# A minibinder against a bacterial dienelactone hydrolase domain

The target is a bacterial dienelactone hydrolase domain-containing protein.

Target sequence: MAETIPHIVAPNDPALVSEMIEFPGGAGSVKAYLSRPKDGKNLGTVIVIHENRGLVDHIKDVARRFAKDGFAALAVDLMSRIGGSDQFKTPEEAIEAIKKITGNIVVEDLTSAVAYLKKQSFVNGRVGVVGYCWGGGNSLNFATKCKDLNAAVVYYGRNPDPLDQVQNIPCPLMGNYGADDPNIMPGVEPLKAALQKFGKNFDIKVYPGAKHAFNNNTNADRYHPEAAKDAWARTVSFFKKNLAG

Starting binder: MARYFDPNNREQRRYERALKRYAKRGDAARSRRVLEDLFARHPEVRAKVSEAFGLTRFNDLFDFFWDLAEYSP

Modelled complex:
């Protein structure tokens, strides 16, 4: 029997308010999963950007993990313009469909997500972004385009093109990479060099023995528990420091 | 992924199977070489994907096939 890897934070965790919401985006409604501490006030906020399969249960679990650590987390469904992630029946369908979601569409809808978060009564106005795989690349790209970000985190994502766009990043950047990720690793040293060239505040860690998608505990072939735990602790500490009101 | 390969072309089917195998094993170096060889011998496969999705750079095409191959049966 294929294992059902349990959620780290259950969807019905009584300490959280977790729900699907919508907000106006660049061309229509954008769906998102909002998770926050039940009685939380003045919360720093974290936008969570999904992998190339869309807003799946793993990413909703990531949002709940941030909520358990005291953030209002918004996992944006960046496939909303093509009907939303839930209309794709297989990972392959989602992977093909997401190729139609271009970088400018992502930036528009994430900009709307920032605006949405800043209007909520339970937030302190500070916004971070984190993304995984496809979303890691988009987290980094969004940081080059949005002046309102206070922190950006990349998990195993591609660099922006052109790379010199990193000069526009307005906030501290953290990167989490697996050493056994041959498609992503060639970009890590060039990224560091560009960030140094433009005097950016960054902290990049490469995890020995970790593959692409090492944070995804629903993928037994990729999940690396030790790297995932360390990267999570680093990311939460980074967001607590940079998103404090 | 099969829709981008000619089902009546044995050589293309062999490339497809190799791409699937190397992606599931995490062997990007061999997968890249297979894809380069496929594109050289069967440029129509590259053209189908480029036309459908606007992907022109090799690395973008590689990512497309890599991601699909990992989840293909």
């Amino acid at each position: 029997m294929a294992e059902t890897i349990p959620h780290i934070v259950a969807p019905n965790d009584p300490a959280l308010v977790s729900e699907m919401i919508e907000f106006p985006g660049g061309a229509g409604s954008v769906k998102a999963y909002l998770s926050r501490p039940k009685d939380g006030k003045n919360l720093g906020t974290v936008i969570v950007i999904h992998e190339n399969r869309g807003l799946v249960d793993h990413i909703k679990d990531v949002a709940r993990r941030f909520a358990k650590d005291g953030f209002a987390a918004l996992a944006v469904d960046l496939m909303s313009r093509i009907g939303g992630s839930d209309q794709f029946k297989t990972p392959e369908e989602a992977i093909e469909a997401i190729k139609k979601i271009t970088g400018n569409i992502v930036v528009e809808d994430l900009t709307s997500a920032v605006a949405y978060l800043k209007k909520q009564s339970f937030v302190n106005g500070r916004v971070g972004v984190v993304g995984y795989c496809w979303g890691g690349g988009n987290s980094l790209n969004f940081a080059t385009k949005c002046k309102d970000l206070n922190a950006a985190v990349v998990y195993y994502g591609r660099n922006p093109d052109p790379l010199d766009q990193v000069q526009n990043i307005p906030c501290p950047l953290m990167g989490n990479y697996g050493a056994d990720d041959p498609n992503i690793m060639p970009g890590v040293e060039p990224l560091k060099a560009a960030l140094q060239k433009f005097g950016k505040n960054f902290d990049i860690k490469v995890y020995p023995g970790a593959k692409h998608a090492f944070n995804n505990n629903t993928n037994a072939d990729r999940y690396h528990p030790e790297a995932a735990k360390d990267a999570w602790a680093r990311t939460v500490s980074f967001f607590k420091k940079n998103l404090a009101g | 992924m099969a829709r981008y390969f000619d089902p009546n072309n044995r050589e293309q089917r062999r490339y497809e199977r190799a791409l699937k195998r190397y992606a599931k094993r995490g062997d990007a170096a061999r997968s890249r070489r297979v894809l380069e060889d496929l594109f050289a011998r069967h440029p129509e496969v590259r053209a189908k994907v480029s036309e459908a999705f606007g992907l022109t750079r090799f690395n973008d095409l590689f990512d497309f096939f890599w991601d699909l191959a990992e989840y293909s049966p």

All structures and effects on binding described here are a model's predictions, not measurements.

## Helix 4 and its neighbors

Phe62Ala in the binder is predicted to destabilize the complex severely. In the starting design, our current lead, this helix 4 ring rests against the target's Asn183. With only a methyl group there, the model cannot place the binder reliably, which suggests that the ring supplies needed surface.

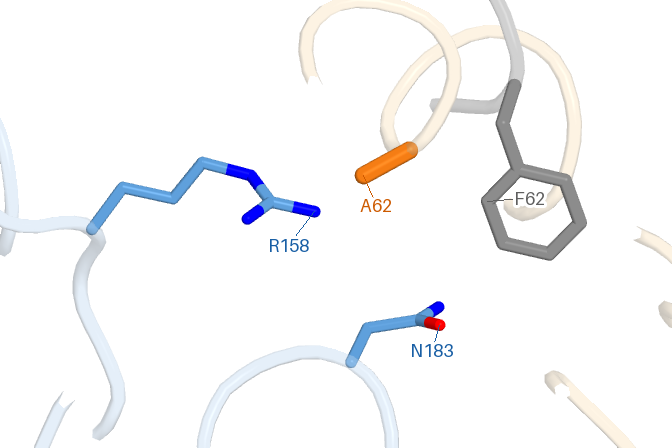
Phe62Ala, overlaid on the earlier pose near the target's Arg158 and Asn183, with the old side chain gray, the new one orange and target residues blue. Throughout, dashed lines are the polar contacts of just the one model drawn; some don't hold up in repeat predictions, and the text doesn't count them.

Glu51Asp, in helix 3, is expected to make little difference. The substitution shortens the side chain and keeps its charge, and neither version touches the target consistently. The current lead stays.

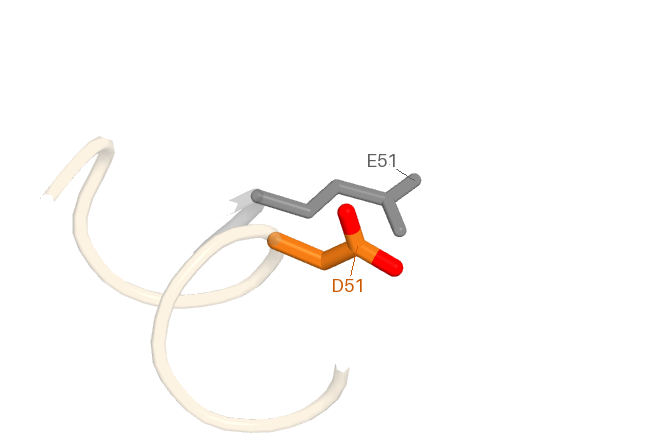
Glu51Asp, with no target residue near enough to draw.

Combining Ala28Val, Phe64Tyr and Glu70Tyr is expected to hurt badly. In the current lead, Ala28 of helix 2 sits against the target's Pro182, Phe64 lies on the target's Glu96 and Lys99, and Glu70 forms a salt bridge with the target's Arg222. The mutant has no dependable binding position. Both crowding and the lost charge are plausible causes, but this mutant cannot separate them.

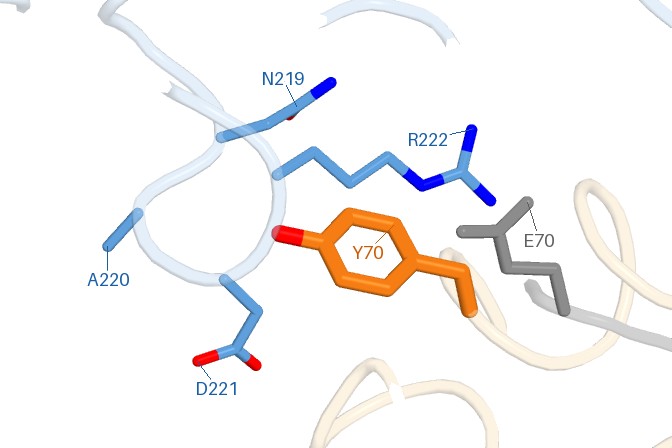
Glu70Tyr beside the target's Asn219, Ala220, Asp221 and Arg222.

## The binder's loops and the target helix around Glu96

Arg57Leu is predicted to destabilize the complex. This loop arginine pairs with the target's Asp161, which an uncharged leucine cannot do. The docking becomes uncertain, presumably because that attraction helps orient the binder.

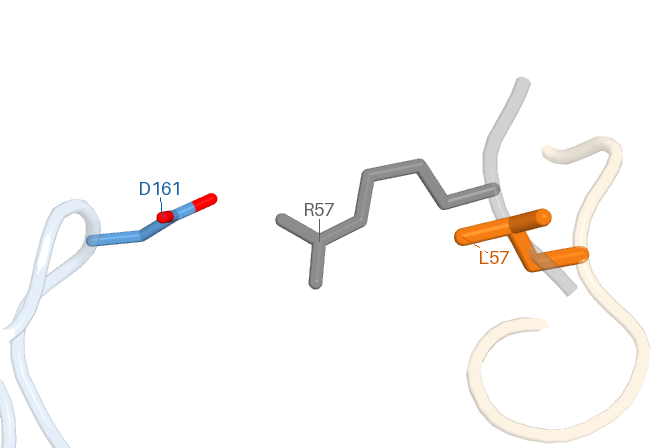
Arg57Leu near the target's Asp161.

A large loss of stability is predicted for Arg3Gly, Tyr4Gly and Phe64Ala together. All face the target's Glu96: Arg3 makes a salt bridge, Tyr4 grazes it, and Phe64 covers it along with Lys99. The substitutions strip this patch and may loosen the binder's N-terminus, and no convincing complex emerges.

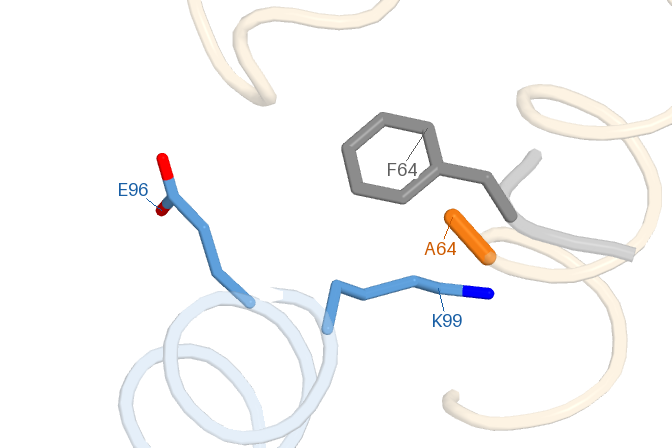
Phe64Ala near the target's Glu96 and Lys99.

The mutant with Phe64Leu, Leu68Phe and Glu70Ile is also expected to hurt greatly. Leu68 normally nestles against the target's Glu92, Ile95 and Glu96, next to the patch under Phe64. Swapping ring and aliphatic chain changes the shape of this face, while isoleucine gives up the salt bridge to Arg222. Any of these could explain why the binder finds no clear seat.

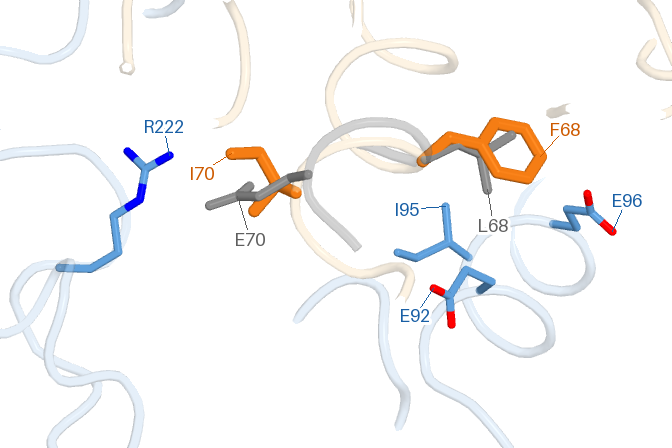
Leu68Phe and Glu70Ile, overlaid on the earlier pose with the target's Glu92, Ile95, Glu96 and Arg222.

Arg32His, Phe64Trp and Tyr71Trp are jointly predicted to be strongly destabilizing. Arg32 in helix 2 hydrogen-bonds to the target's Asn183, despite lying near the like-charged Arg158. Tyr71 hydrogen-bonds to the target's Arg53 and rests against it, Pro91 and Ile95. Histidine has less reach than arginine, and the tryptophans add bulk and remove a hydroxyl. The resulting placement is too uncertain to show which matters.

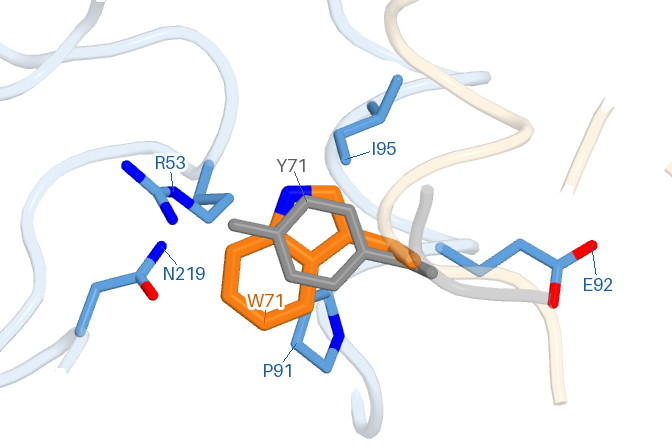
Tyr71Trp among the target's Arg53, Pro91, Glu92, Ile95 and Asn219.

Ser31Ala, Ala52Lys and Leu68Met together are predicted to stabilize the complex, and this mutant becomes the current lead. Binder positions 31 and 52 make no lasting target contact before or after. Met68 meets the same Glu92, Ile95 and Glu96 as leucine did, and the binder's Phe53 now leans on the target's Lys99. Flexible methionine may fit better, or the other substitutions may adjust helices 2 and 3; the gain belongs to the set.

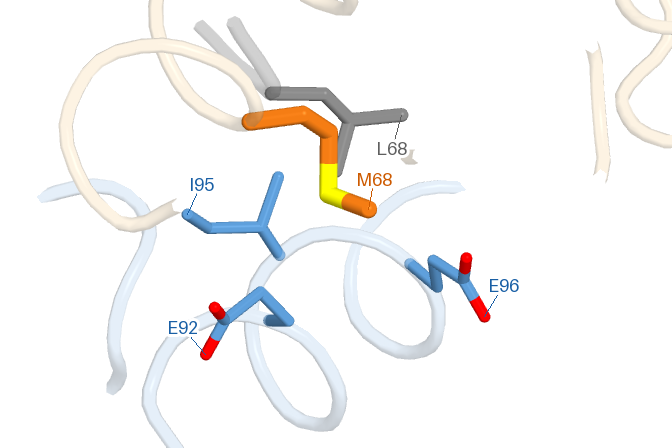
Leu68Met against the target's Glu92, Ile95 and Glu96.

## The surfaces around Arg158, Asn183 and Pro182

With Asn59Asp, Trp66Tyr and Tyr71Arg, the complex is predicted to be much less stable. In the current lead's helix 4, Asn59 touches the target's Arg158 and Trp66 lies against its Arg222. Replacing Tyr71 removes a well-engaged ring and could put a positive charge beside the target's Arg53. That is one possible reason for the unreliable docking, though nothing here isolates it.

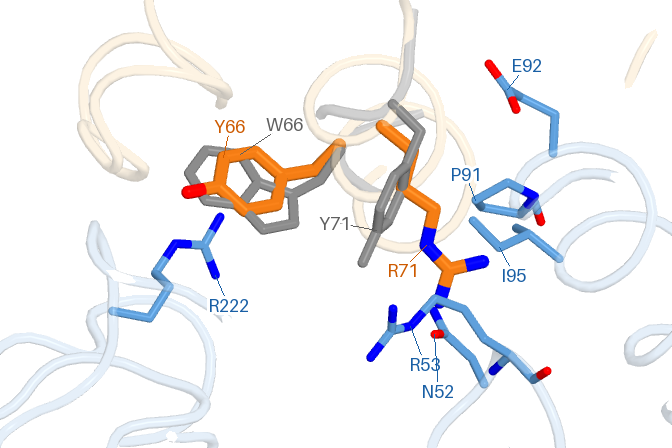
Tyr71Arg and Trp66Tyr, overlaid on the earlier pose with the target's Asn52, Arg53, Pro91, Glu92, Ile95 and Arg222.

The combination of Ala23Leu, Asn59Gly and Phe64Tyr is expected to hurt considerably. Ala23 in helix 1 only brushes the target's Arg222. Leucine adds bulk there, glycine removes the side chain facing Arg158 and may weaken helix 4, and tyrosine adds a hydroxyl near the target's Glu96 and Lys99. The model settles on no arrangement, so the cause stays open.

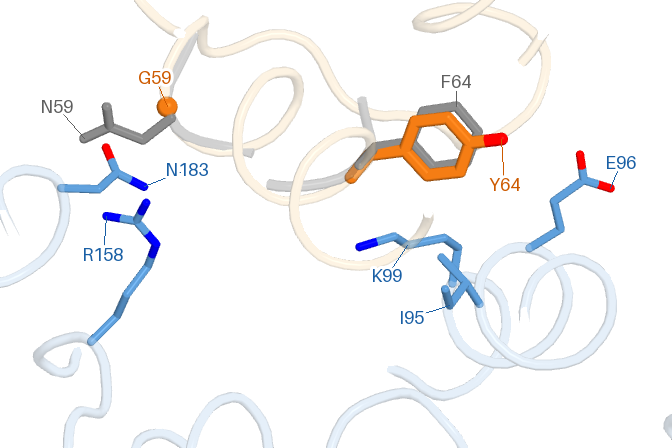
Phe64Tyr and Asn59Gly, overlaid on the earlier pose with the target's Ile95, Glu96, Lys99, Arg158 and Asn183.

Phe62Leu is expected to hurt. The binder still docks, but leucine makes only glancing contact with the target's Asn183, where the ring sat firmly. Taken with the larger penalty for alanine, this suggests that the site rewards a broad side chain.

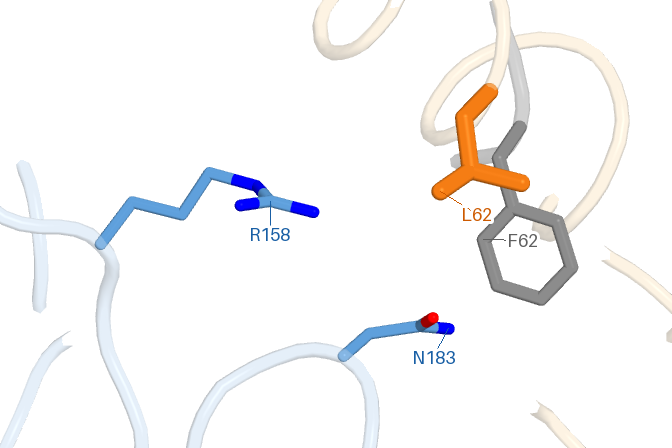
Phe62Leu near the target's Arg158 and Asn183.

Tyr4Phe, Arg57Met and Asp63Ser together are predicted to destabilize the complex sharply. In the current lead, Tyr4 hydrogen-bonds to the target's Glu96 and Arg57 pairs with its Asp161, while Asp63 forms a salt bridge with its Arg158 and a hydrogen bond with its Asn183. Losing the tyrosine hydroxyl and both charges probably explains the ill-defined complex, although their shares are unknown.

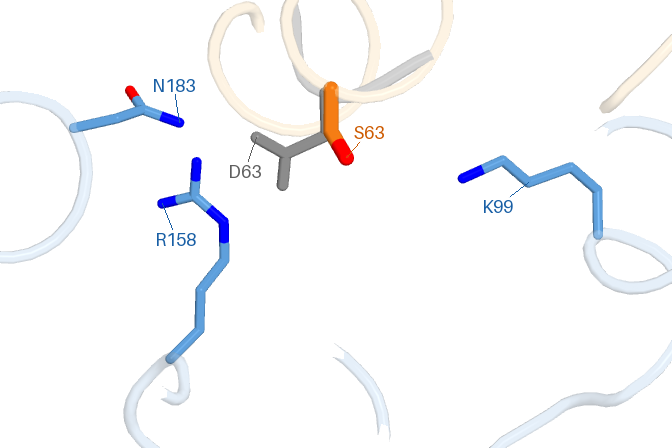
Asp63Ser, overlaid on the earlier pose with the target's Lys99, Arg158 and Asn183.

Ala28Val alone is expected to hurt severely. Alanine's methyl group sits against the target's Pro182, and with valine the binder loses its defined position. There may be no room for a branched side chain, and valine also suits helices less well. This substitution could by itself account for the earlier loss alongside Phe64Tyr and Glu70Tyr.

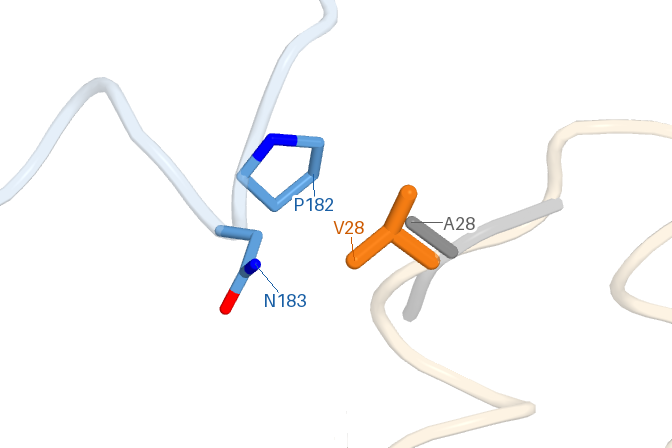
Ala28Val beside the target's Pro182 and Asn183.

## The C-terminal half of helix 4 and the Arg222 loop

For Glu70Lys, the prediction is a steep drop in stability. Glutamate hydrogen-bonds to the target's Asn219 and forms a salt bridge with Arg222. Lysine would turn that attraction into repulsion, and no trustworthy pose remains. The mutants containing tyrosine or isoleucine here are consistent with a need for the acid.

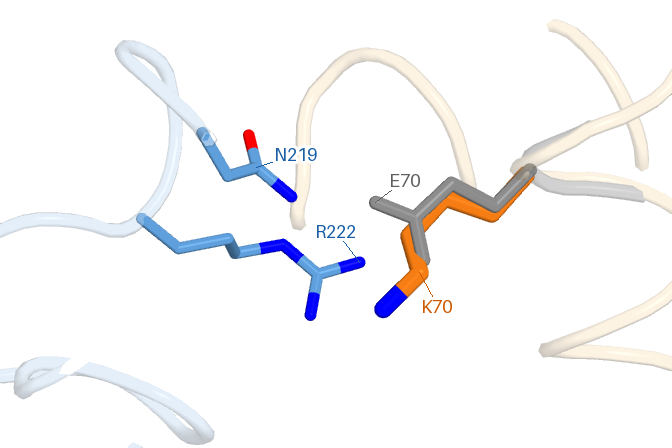
Glu70Lys, overlaid on the earlier pose near the target's Asn219 and Arg222.

Trp66Tyr alone is predicted to stabilize the complex greatly, and it is carried forward into the current lead. Both rings lie against the target's Arg222, so the contacts do not explain the gain. Aromatic faces suit arginine, and the smaller ring may simply fit better. The earlier loss in the mutant containing Trp66Tyr therefore probably came from its other substitutions.

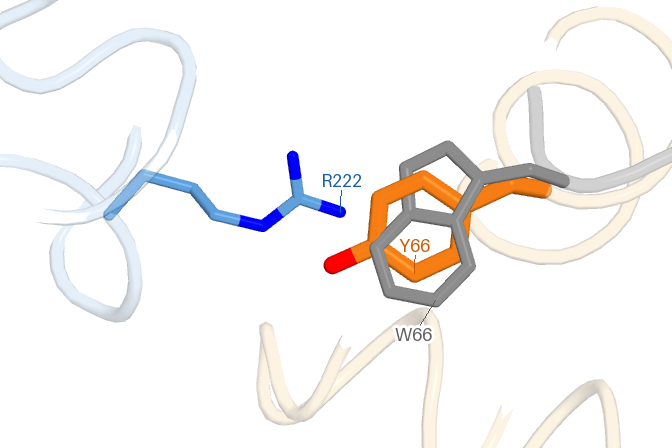
Trp66Tyr against the target's Arg222.

Met68His is expected to hurt a great deal. Methionine lies across the target's Ile95 and the neighboring Glu92 and Glu96, whereas the histidine mutant cannot be placed with confidence. Despite the nearby acids, this site seems to prefer an aliphatic chain to a rigid polar ring.

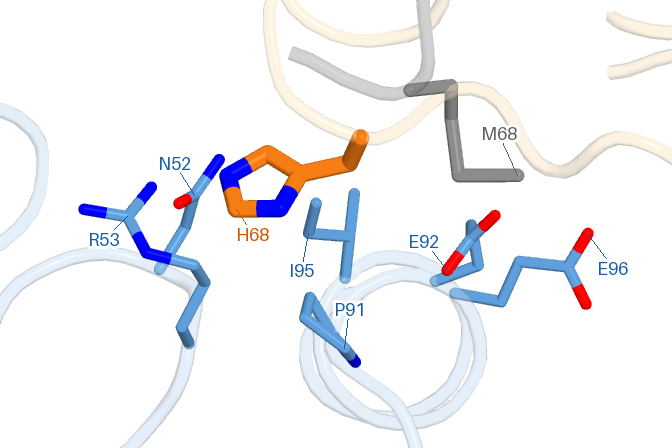
Met68His, overlaid on the earlier pose with the target's Asn52, Arg53, Pro91, Glu92, Ile95 and Glu96.

Ala29Glu, Asn59Asp and Met68Leu together are predicted to leave stability about unchanged, so they are not kept. Glu29 in helix 2 meets the target's Pro182 more fully than alanine did. Asp59 keeps its contact with the target's Arg158 and adds a salt bridge and a backbone hydrogen bond. The binder's Tyr66 gains a hydrogen bond to Arg222, and its Tyr4 settles against Glu96.

However, Leu68 touches only the target's Glu92 and Ile95, dropping Glu96, and the salt bridge from Arg57 to Asp161 disappears. Gains and losses may cancel. Since Asp59 is tolerated here, Tyr71Arg becomes the likeliest cause of the earlier loss in the mutant containing both.

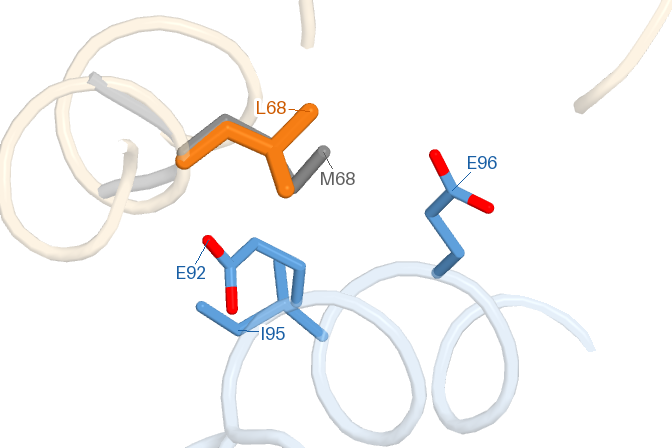
Met68Leu near the target's Glu92, Ile95 and Glu96.

Arg3Glu, Ala23Tyr and Tyr66Leu are jointly expected to hurt badly. In the current lead, Arg3 just reaches the target's Glu96, Ala23 makes a backbone hydrogen bond with Arg222, and Tyr66 rests on that arginine. The mutant brings like charges together, adds bulk by Arg222 and removes its aromatic partner. Any of these could underlie the uncertain docking.

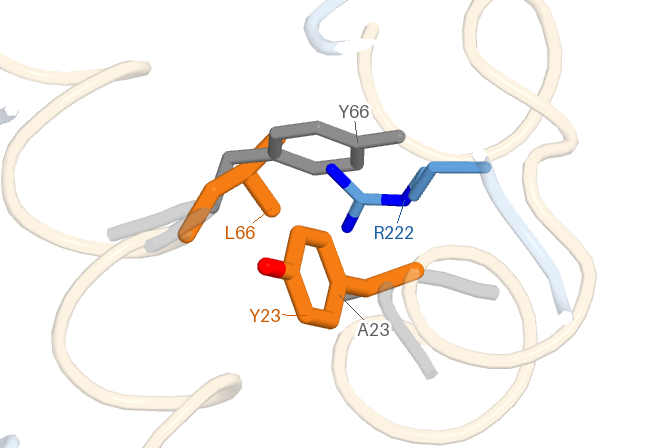
Ala23Tyr and Tyr66Leu, overlaid on the earlier pose near the target's Arg222.

## The complex as a whole

The best design carries Ser31Ala, Ala52Lys, Trp66Tyr and Leu68Met. It is predicted to form a far more stable complex than the starting design, with a confidently modelled interface.

Final binder: MARYFDPNNREQRRYERALKRYAKRGDAARARRVLEDLFARHPEVRAKVSEKFGLTRFNDLFDFFYDMAEYSP

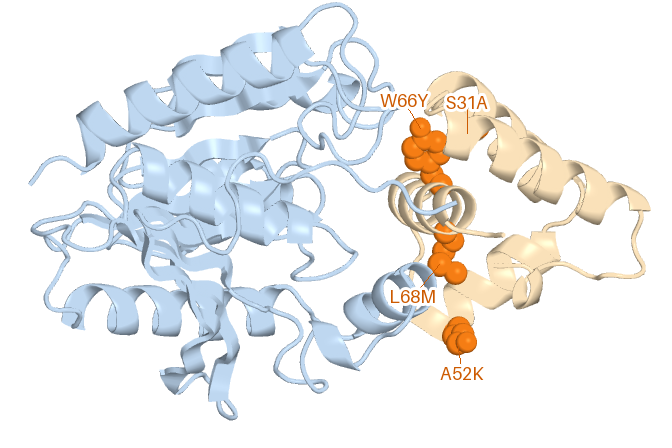
The final complex, with the target pale blue, the binder pale orange and side chains that differ from the start as orange spheres.

The predictions favor a binder whose helix 4 carries most of the interface. Single substitutions support phenylalanine at 62 against the target's Asn183, tyrosine at 66 and glutamate at 70 for its Arg222, and an aliphatic chain at 68 beside its Ile95, where methionine and leucine both serve. Outside that helix, they favor a small alanine at 28 against Pro182 and arginine at 57 for Asp161.

The binder's Asp63, Phe64 and Tyr71 look worth keeping for the target's Arg158, Glu96/Lys99 and Arg53 respectively, though they were changed only in combinations. Its Asp67, hydrogen-bonded to the target's Asn52, is untested. The predictions argue against a smaller side chain at binder position 62, branching at 28, histidine at 68, an uncharged residue at 57 and a positive charge at 70.